Design review of a minibinder against a Skermanella crystallin

The binder covers a mostly uncharged stretch of strands and loops on a beta/gamma crystallin family protein from Skermanella. Valines, prolines and glycines make up much of this surface, with a methionine and several polar side chains around them. All complexes described here are computer models, and all binding outcomes are predictions drawn from them, not measurements.

Target sequence: MTGSSSGQIKVYRDFNMQGQSLVINDACPDLRPTGLNDQISSFVVVSGAWIFYQDINYQSQVGRIYGPGSYPNVAQAGLPNDQISSLRCVNQITVYQDFNMQGKSLSITDACPDLRPTGLNDQISSFVVVSGTWTFYQDINYQTRVGRTYGPGVYPNVAQAGLPNDQISSLKSSV

Starting binder, 70 residues: DELARRFQRVERRQFPDGEGNAAFSAVLAFLREKFLEAGRTDEDFVRFLEKQPAAPDGVAALARLYLELQ

Computed backbone of the complex, before any changes:
């Protein structure tokens, strides 16, 4: 429906990217058939932003949202050892109050229909798209599209990116 | 293995606010891709990061480096 996520991760049974492994594209709702249910000790995020869950079907989120990189020890990354049953890629953007990724910030997964409760309504000056393609709106509830769509990258000045300064009230990923 | 450990140490020492931050991870990956596109190695990339001064705002610091290298 709204925004689908695209990304790749490789998960490993043992620490330091050792042992049985599995490449997962986009999502795995149930690790039990793979043999890696409750066995993941390390992983490499190739692309996208990833959320892990203790239970199947994306129930009971553990840890945080993990961007691209190597994570040789899940415990050091803030995840329970051997207690992961599902995972999925999400679209993520981090928006900033000031230019050049400074000031108050907010990480948004998939969509934000109303920035007013966050304190960043009409305050966004820069942003980093971690994954997905994002569209911005001047009004809440995705009304009055502004700018273009923005894929993964660093946008230090919304005006240079073709967006109005301090006039963004909602945003969502399109894929 | 040893390169990954050096990488983690660089993250903690040079960019202490970067751990647990998906934006930091993304900008770091964007910067790494710049090195690889230029024919350089992961060893080159880690050495480049090791030479950077410690930065209290790691996302902004890495973003600046990335933009300078475009």
């Amino acid at each position: 429906m709204t925004g689908s996520s695209s990304g790749q991760i490789k998960v490993y049974r043992d620490f330091n990217m050792q042992g049985q492994s599995l490449v997962i594209n986009d999502a795995c709702p149930d690790l039990r058939p793979t043999g890696l249910n409750d066995q993941i000790s390390s992983f490499v995020v190739v692309s996208g932003a990833w959320i892990f869950y203790q239970d199947i079907n994306y129930q009971s989120q553990v840890g945080r949202i993990y961007g691209p990189g190597s994570y040789p020890n899940v415990a050091q990354a803030g995840l329970p050892n051997d207690q992961i049953s599902s995972l999925r890629c999400v679209n993520q953007i981090t928006v900033y109050q000031d230019f050049n990724m400074q000031g108050k910030s907010l990480s948004i997964t998939d969509a934000c229909p109303d920035l007013r409760p966050t304190g960043l309504n009409d305050q966004i000056s820069s942003f980093v798209v971690v994954s997905g393609t994002w569209t911005f709106y001047q009004d809440i509830n995705y009304q009055t599209r502004v700018g273009r769509t923005y894929g993964p990258g660093v946008y230090p000045n919304v005006a240079q990116a073709g967006l109005p300064n301090d006039q963004i009230s909602s945003l969502k990923s399109s894929v | 293995d040893e390169l990954a450990r050096r990488f983690q140490r660089v993250e903690r020492r040079q960019f202490p606010d970067g751990e647990g931050n998906a934006a930091f991870s993304a900008v770091l990956a964007f910067l790494r891709e710049k090195f690889l596109e230029a024919g350089r190695t992961d060893e080159d990339f880690v050495r480049f990061l090791e030479k950077q001064p410690a930065a209290p705002d790691g996302v902004a610091a890495l973003a600046r480096l990335y933009l300078e290298l475009q």

In the starting model, the binder's second helix lies across target G67, P68, T94, V128, V130 and the segment from P152 to V154. Its fourth helix meets target M101, V154 and P156, while its N-terminal portion reaches target N16, R64 and P72. Each trial changes the running best, which at first is this starting design.

Trial 1. L67F replaces a leucine in the binder's fourth helix that rests against target P156. The predicted effect on binding is strongly unfavorable, and the starting design stays. The variant has no reliable placement on the target, so its contacts cannot be read. A rigid aromatic ring may be too bulky for the space that leucine fills beside the proline.

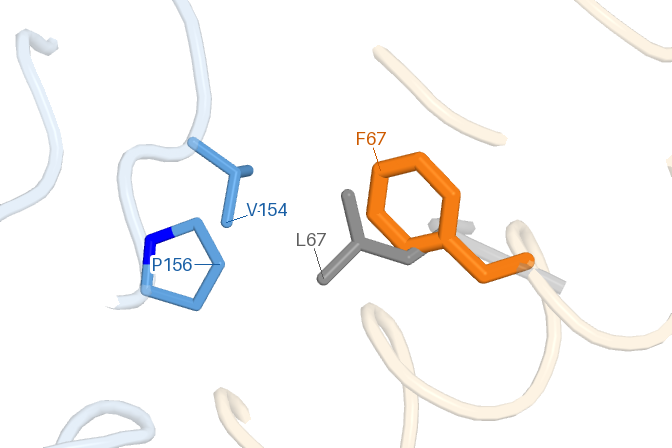
L67F laid onto the earlier design's pose near target V154 and P156, with the old side chain gray, the new one orange and target residues blue. These views use one predicted model apiece and draw its polar contacts as dashes; a bond that most other predictions lack is treated as absent in the text.

Trial 2. F30L changes a phenylalanine in the second helix that lies on target P152, G153 and V154. The variant's affinity is estimated to be far lower than that of the running best, and the change is dropped. No dependable complex emerges. Glycine has no side chain, so G153 probably offers a flat stretch of backbone that a ring covers well. Leucine is also hydrophobic, but it lacks that broad face.

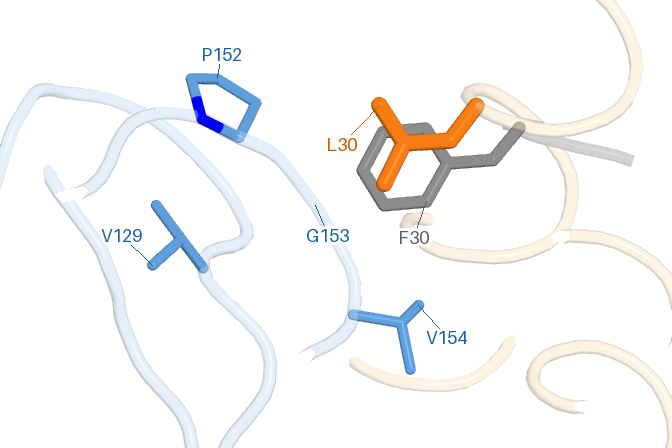
F30L with target V129, P152, G153 and V154.

Trial 3. D57N changes an aspartate in the loop before the fourth helix, where it only grazes target M101 and Q102. Introducing it is predicted to raise binding, and the variant becomes the running best. Binder N57 forms a hydrogen bond to the backbone of target M101. Asparagine is about the size of aspartate but is neutral and can donate hydrogen bonds as well as accept them, which plausibly suits a position so near the target's main chain.

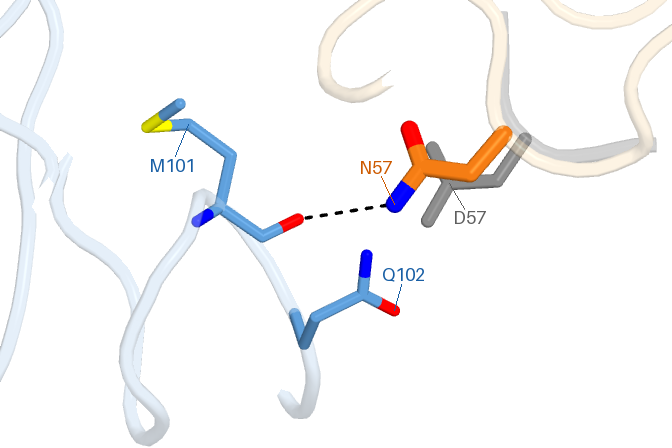
D57N with target M101 and Q102.

Trial 4. V59L lengthens a side chain in the fourth helix that sits against target M101. Should it be made, recognition of the target is expected to deteriorate, so valine stays. Binder L59 still touches M101 and also reaches target Y96, so the contacts alone do not explain the decline. One possibility is that the longer side chain crowds this spot and disturbs the seating of the helix.

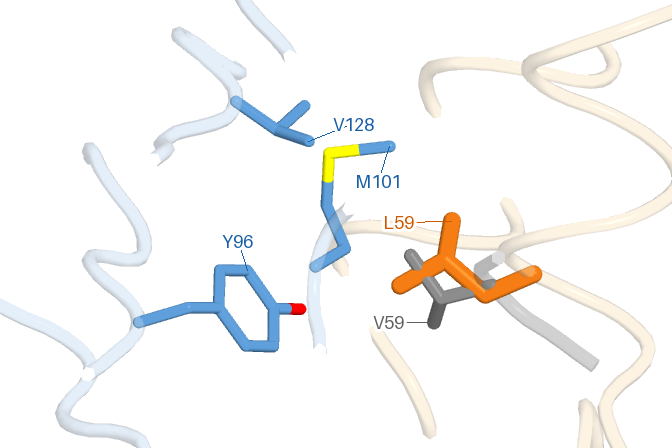
V59L with target Y96, M101 and V128.

Trial 5. A26I and F30T alter the second helix, where binder A26 contacts target V130 and binder F30 covers target P152 to V154. For this pair, predicted binding is much lower, and neither change is kept. The model finds no trustworthy arrangement of the two proteins. Loss of the ring could be enough, given trial 2, so the effect of isoleucine at position 26 remains unknown.

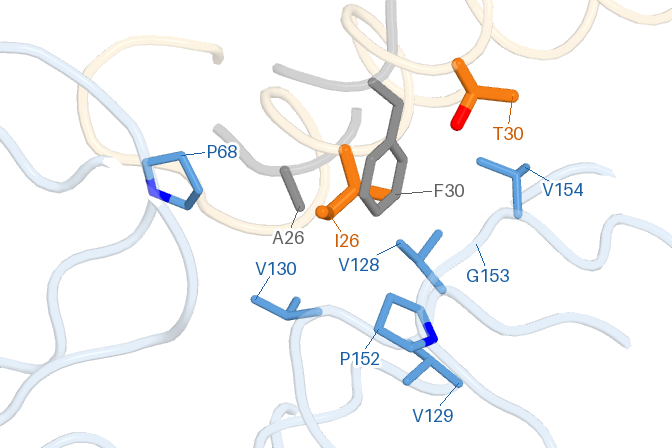
A26I and F30T with target P68, V128 to V130 and P152 to V154.

Trial 6. S25I and A29K enlarge two small residues a turn apart on the second helix. Binder S25 lies against target G67 and P68, and binder A29 against P68. The pair is computed to be highly unfavorable and is discarded. With no credible bound pose, the cause is uncertain. A branched isoleucine may not fit so near the target backbone, or lysine may bring its charge to a proline that cannot pair with it.

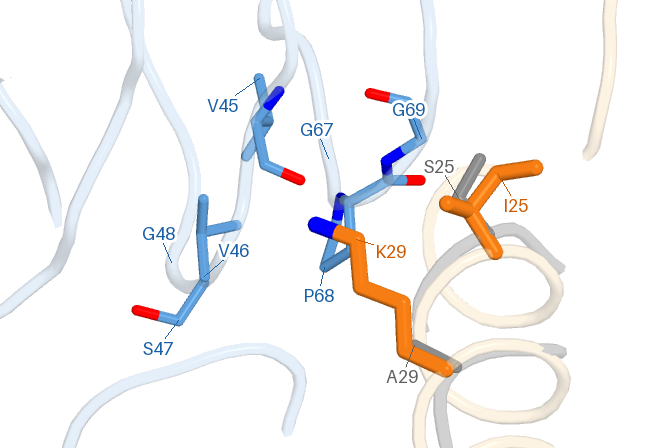
S25I and A29K laid onto the earlier design's pose near target S47, G67, P68 and G69.

Trial 7. F30K and N57W replace the binder's ring over target P152 to V154 and its hydrogen bond to the backbone of target M101. The variant's estimated affinity falls far below that of the running best, which stands. The binder can no longer be placed with confidence. Each change removes a feature that an earlier trial favors, so either could be responsible.

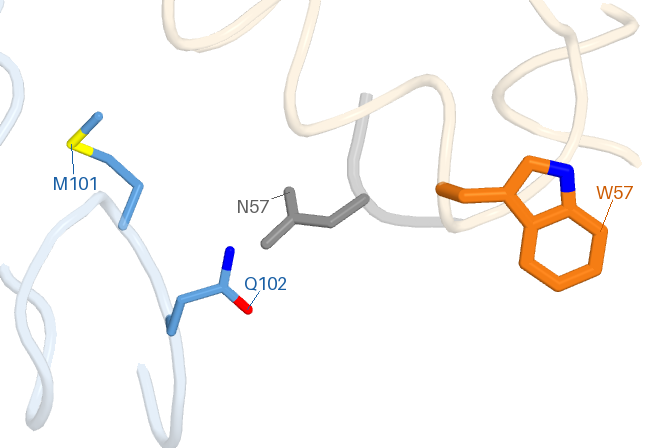
N57W laid onto the earlier design's pose near target M101 and Q102.

Trial 8. A26G and F30I take away the binder's methyl group against target V130 and its ring against target P152 to V154. Introducing both is predicted to lower binding sharply, and they are set aside. Again there is no reliable complex. Isoleucine probably shares leucine's inability to cover the flat patch, and glycine may loosen the helix, although this trial cannot separate the two effects.

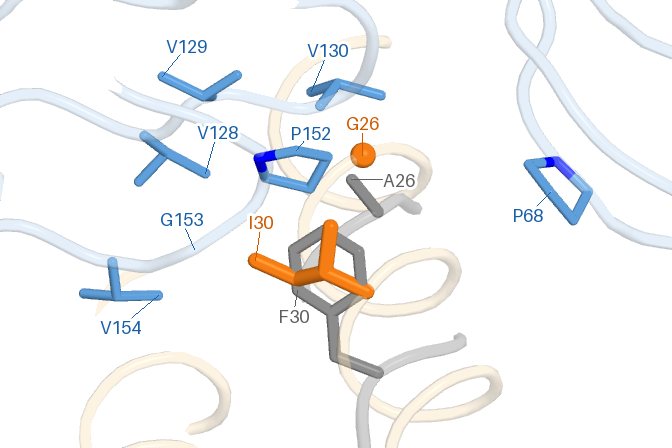
A26G and F30I with target P68, V128 to V130 and P152 to V154.

Trial 9. N57L puts a nonpolar side chain of similar size in place of the asparagine bonded to the backbone of target M101. With this change, modelled recognition deteriorates greatly, so asparagine stays. Binder L57 makes no lasting contact with the target. Elsewhere, binder A63 loses contact with target V154 and binder A22 settles against target V130, which suggests that the binder shifts. Since aspartate and leucine both fare worse than asparagine, its hydrogen-bonding amide seems to matter more than its size.

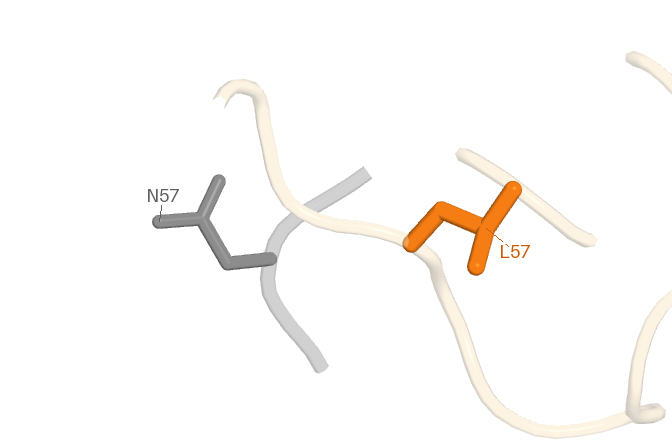
N57L, with the old binder laid onto the new pose and no target residue close enough to be drawn.

Trial 10. G20A changes a loop glycine that brushes target R64, and Y66K replaces a fourth-helix tyrosine that leans on target V154. For the two together, predicted binding is much lower, and both are dropped. The model yields no convincing pose. Lysine may be a poor substitute for a ring against valine, or the loop may need a backbone shape that glycine adopts more easily than alanine.

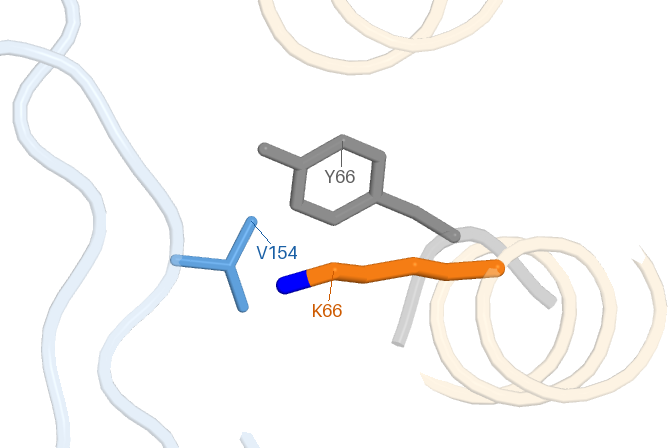
Y66K laid onto the earlier design's pose near target V154.

Trial 11. A22V and A29M enlarge two alanines in the second helix. Binder A22 makes only glancing contact with target Q92 and V130, and binder A29 touches target P68. The predicted effect is favorable, and this variant becomes the running best, carrying both changes along with D57N. Binder V22 packs against target I65, Q92 and V130, while binder M29 stays on P68. Farther away, binder R5 gains a hydrogen bond to target N16, binder E11 forms a salt bridge with target R64, and binder Q8 touches target P72, as it does in the starting model. Valine appears to fill space that alanine leaves open, but neither change is tested alone, so the credit belongs to the pair.

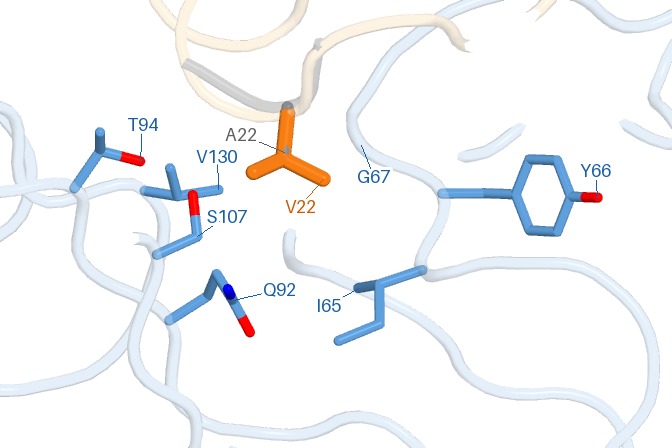
A22V with target I65, Q92, T94 and V130 among the surrounding residues.

Trial 12. M29L replaces the binder's methionine on target P68, and A60L enlarges a fourth-helix alanine that skims target N100, M101 and Q102. The variant's affinity is estimated to be lower than that of the running best, and it is not kept. Binder L29 touches target S47 and P68, and binder L60 rests on target N100. However, the contacts of binder R5, Q8 and E11 disappear. Either leucine might tilt the binder, gaining local packing at the expense of the overall fit.

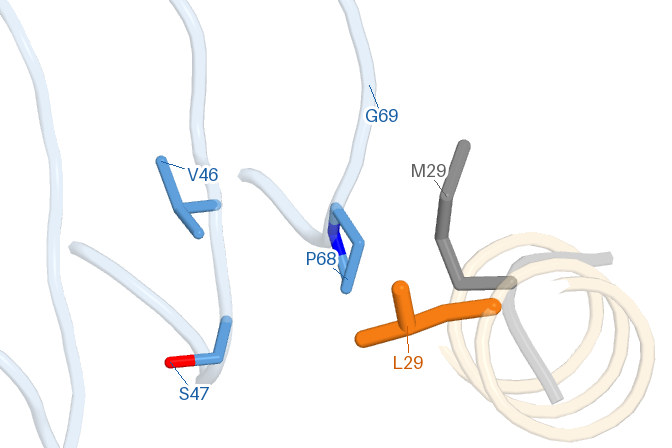
M29L with target V46, S47, P68 and G69.

Trial 13. E19M changes a binder loop residue whose backbone forms a hydrogen bond with target R64, and L67I reshapes the leucine that now touches target V154 and P156. Introducing them is expected to lower binding, so the running best holds. Binder M19 keeps the backbone bond, while binder I67 retains P156 but loses V154. Isoleucine branches closer to the backbone and may be unable to span both residues. Removing a negative charge near R64 could also contribute.

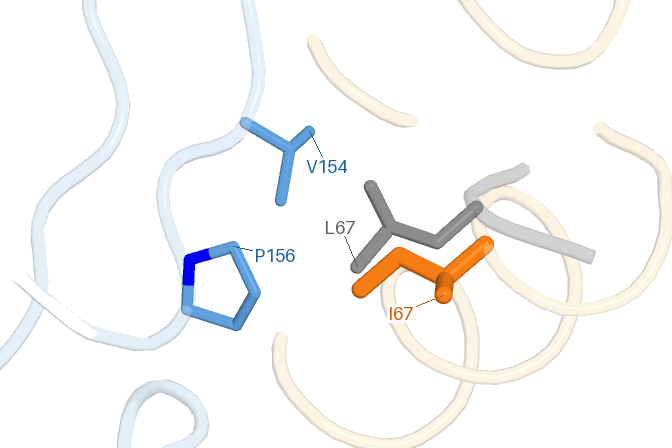
L67I with target V154 and P156.

Trial 14. R5K replaces the first-helix arginine that hydrogen-bonds to target N16, and A26F puts a ring in place of the binder's alanine on target V130. Should both be made, predicted recognition deteriorates severely, and neither is carried forward. Binder F26 spreads across target P68, V128, V130, P152 and G153, and binder M29 gains target G69. Yet binder K5 has no stable contact, binder E11 and E19 lose target R64, and binder V27 loses target V128. The ring may wedge the helix out of position, though the lysine's share is unknown.

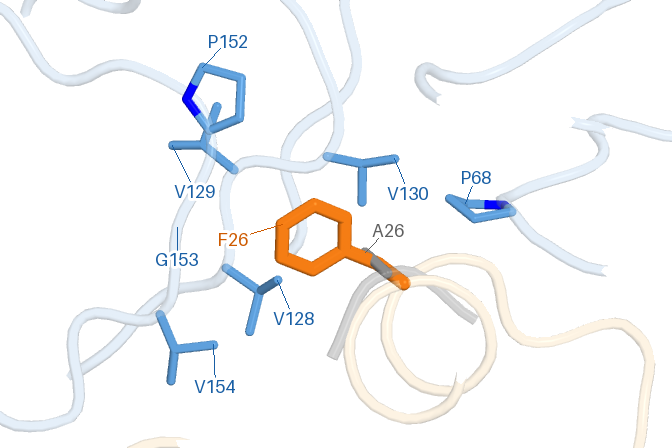
A26F with target P68, V128 to V130 and P152 to V154.

Trial 15. Q8F replaces the first-helix glutamine against target P72, and V59T adds polarity to the binder position on target M101. For this pair, predicted binding is about steady, and the running best is retained. Binder F8 finds no consistent contact, and binder T59 only grazes target Y96, M101 and V128. The bonds from binder R5, E11 and E19 to target N16 and R64 are also lost. The contacts do not account for the even result, which suggests that these polar links are dispensable. Threonine may be tolerated because it keeps valine's compact shape.

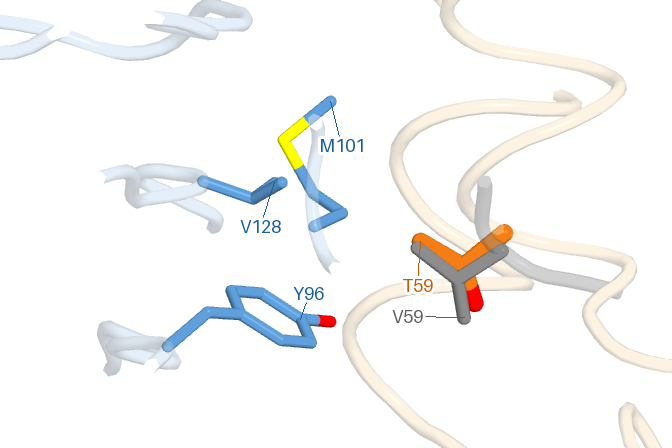
V59T with target Y96, M101 and V128.

Trial 16. N21D adds a negative charge at a binder loop position that just reaches target R64. The model predicts essentially no effect, and the change is not adopted. Binder D21 has the same faint contact and forms no salt bridge. The side chain is probably too exposed or too poorly aimed to benefit from the arginine.

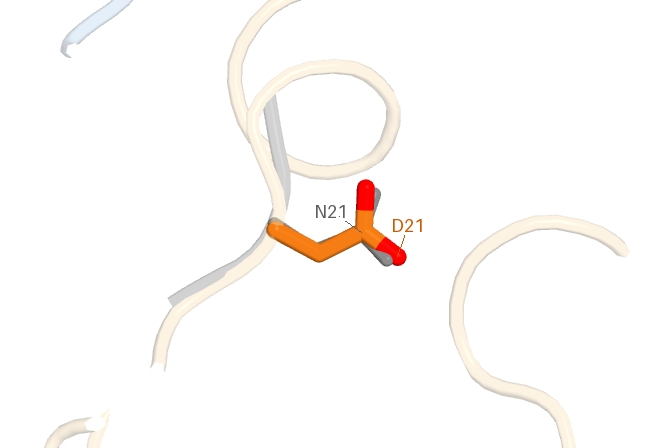
N21D, with no target residue close enough to be drawn.

Trial 17. E19D shortens the binder residue whose backbone bonds to target R64, and F30N replaces the ring on target P152 to V154 with a small amide. Estimated affinity is far lower than that of the running best, and both changes are dropped. Neither new residue holds a contact, and binder R5, Q8 and E11 lose theirs too. Removal of the ring is the likelier cause, in line with trial 2, although E19D is not tested separately.

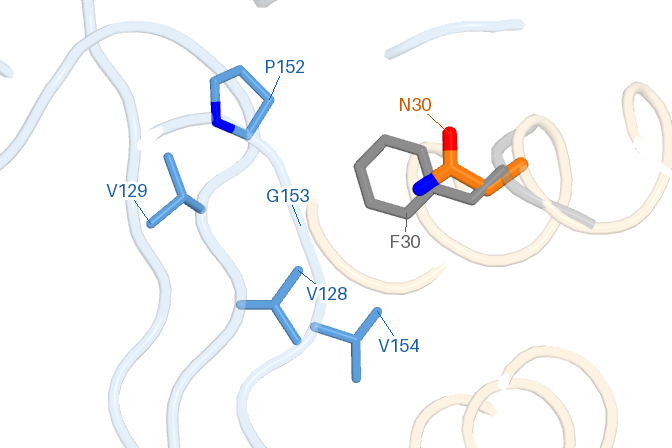
F30N with target V128, V129 and P152 to V154.

The best design overall comes from trial 11 and differs from the start by A22V, A29M and D57N. It is predicted to bind far better than the starting design, and its interface is modelled with confidence. In this model, binder N57 hydrogen-bonds to target Q102 as well as to the backbone of M101, and binder R12 bonds to the backbone of target Q76.

Final binder: DELARRFQRVERRQFPDGEGNVAFSAVLMFLREKFLEAGRTDEDFVRFLEKQPAAPNGVAALARLYLELQ

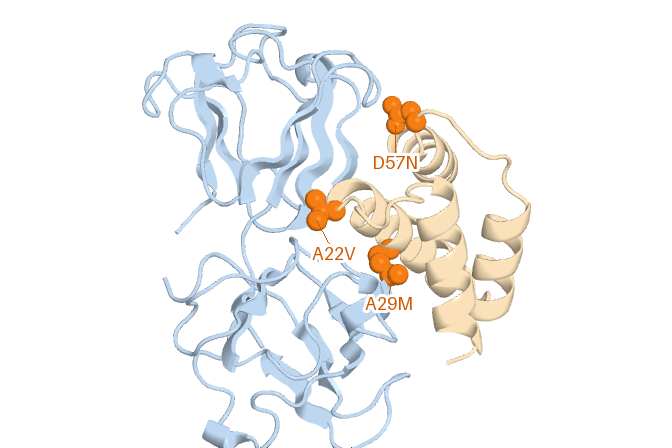
The whole final complex, with the target pale blue, the binder pale orange and the side chains that differ from the start as orange spheres.

The predictions favor a binder whose second helix fits closely along the target's nonpolar surface. The clearest preferences are for phenylalanine at binder position 30, over target P152 to V154, and asparagine at position 57, beside the backbone of target M101. Every variant lacking that phenylalanine fares far worse, even with leucine as the only change. Valine at binder position 22, against target I65 and V130, and methionine at position 29, on target P68, are favored as a pair.

On the fourth helix, the models prefer a compact residue at position 59 against target M101 and leucine at position 67 across target V154 and P156. Binder S25, A26 and Y66 are sensible to keep, though their replacements appear only alongside other changes. The polar links to target N16 and R64 seem secondary. The predictions argue against removing the ring at 30, placing leucine or aspartate at 57, and adding bulk at 59 or 67, and they show that a side chain can touch more of this target while the design as a whole is expected to bind less well.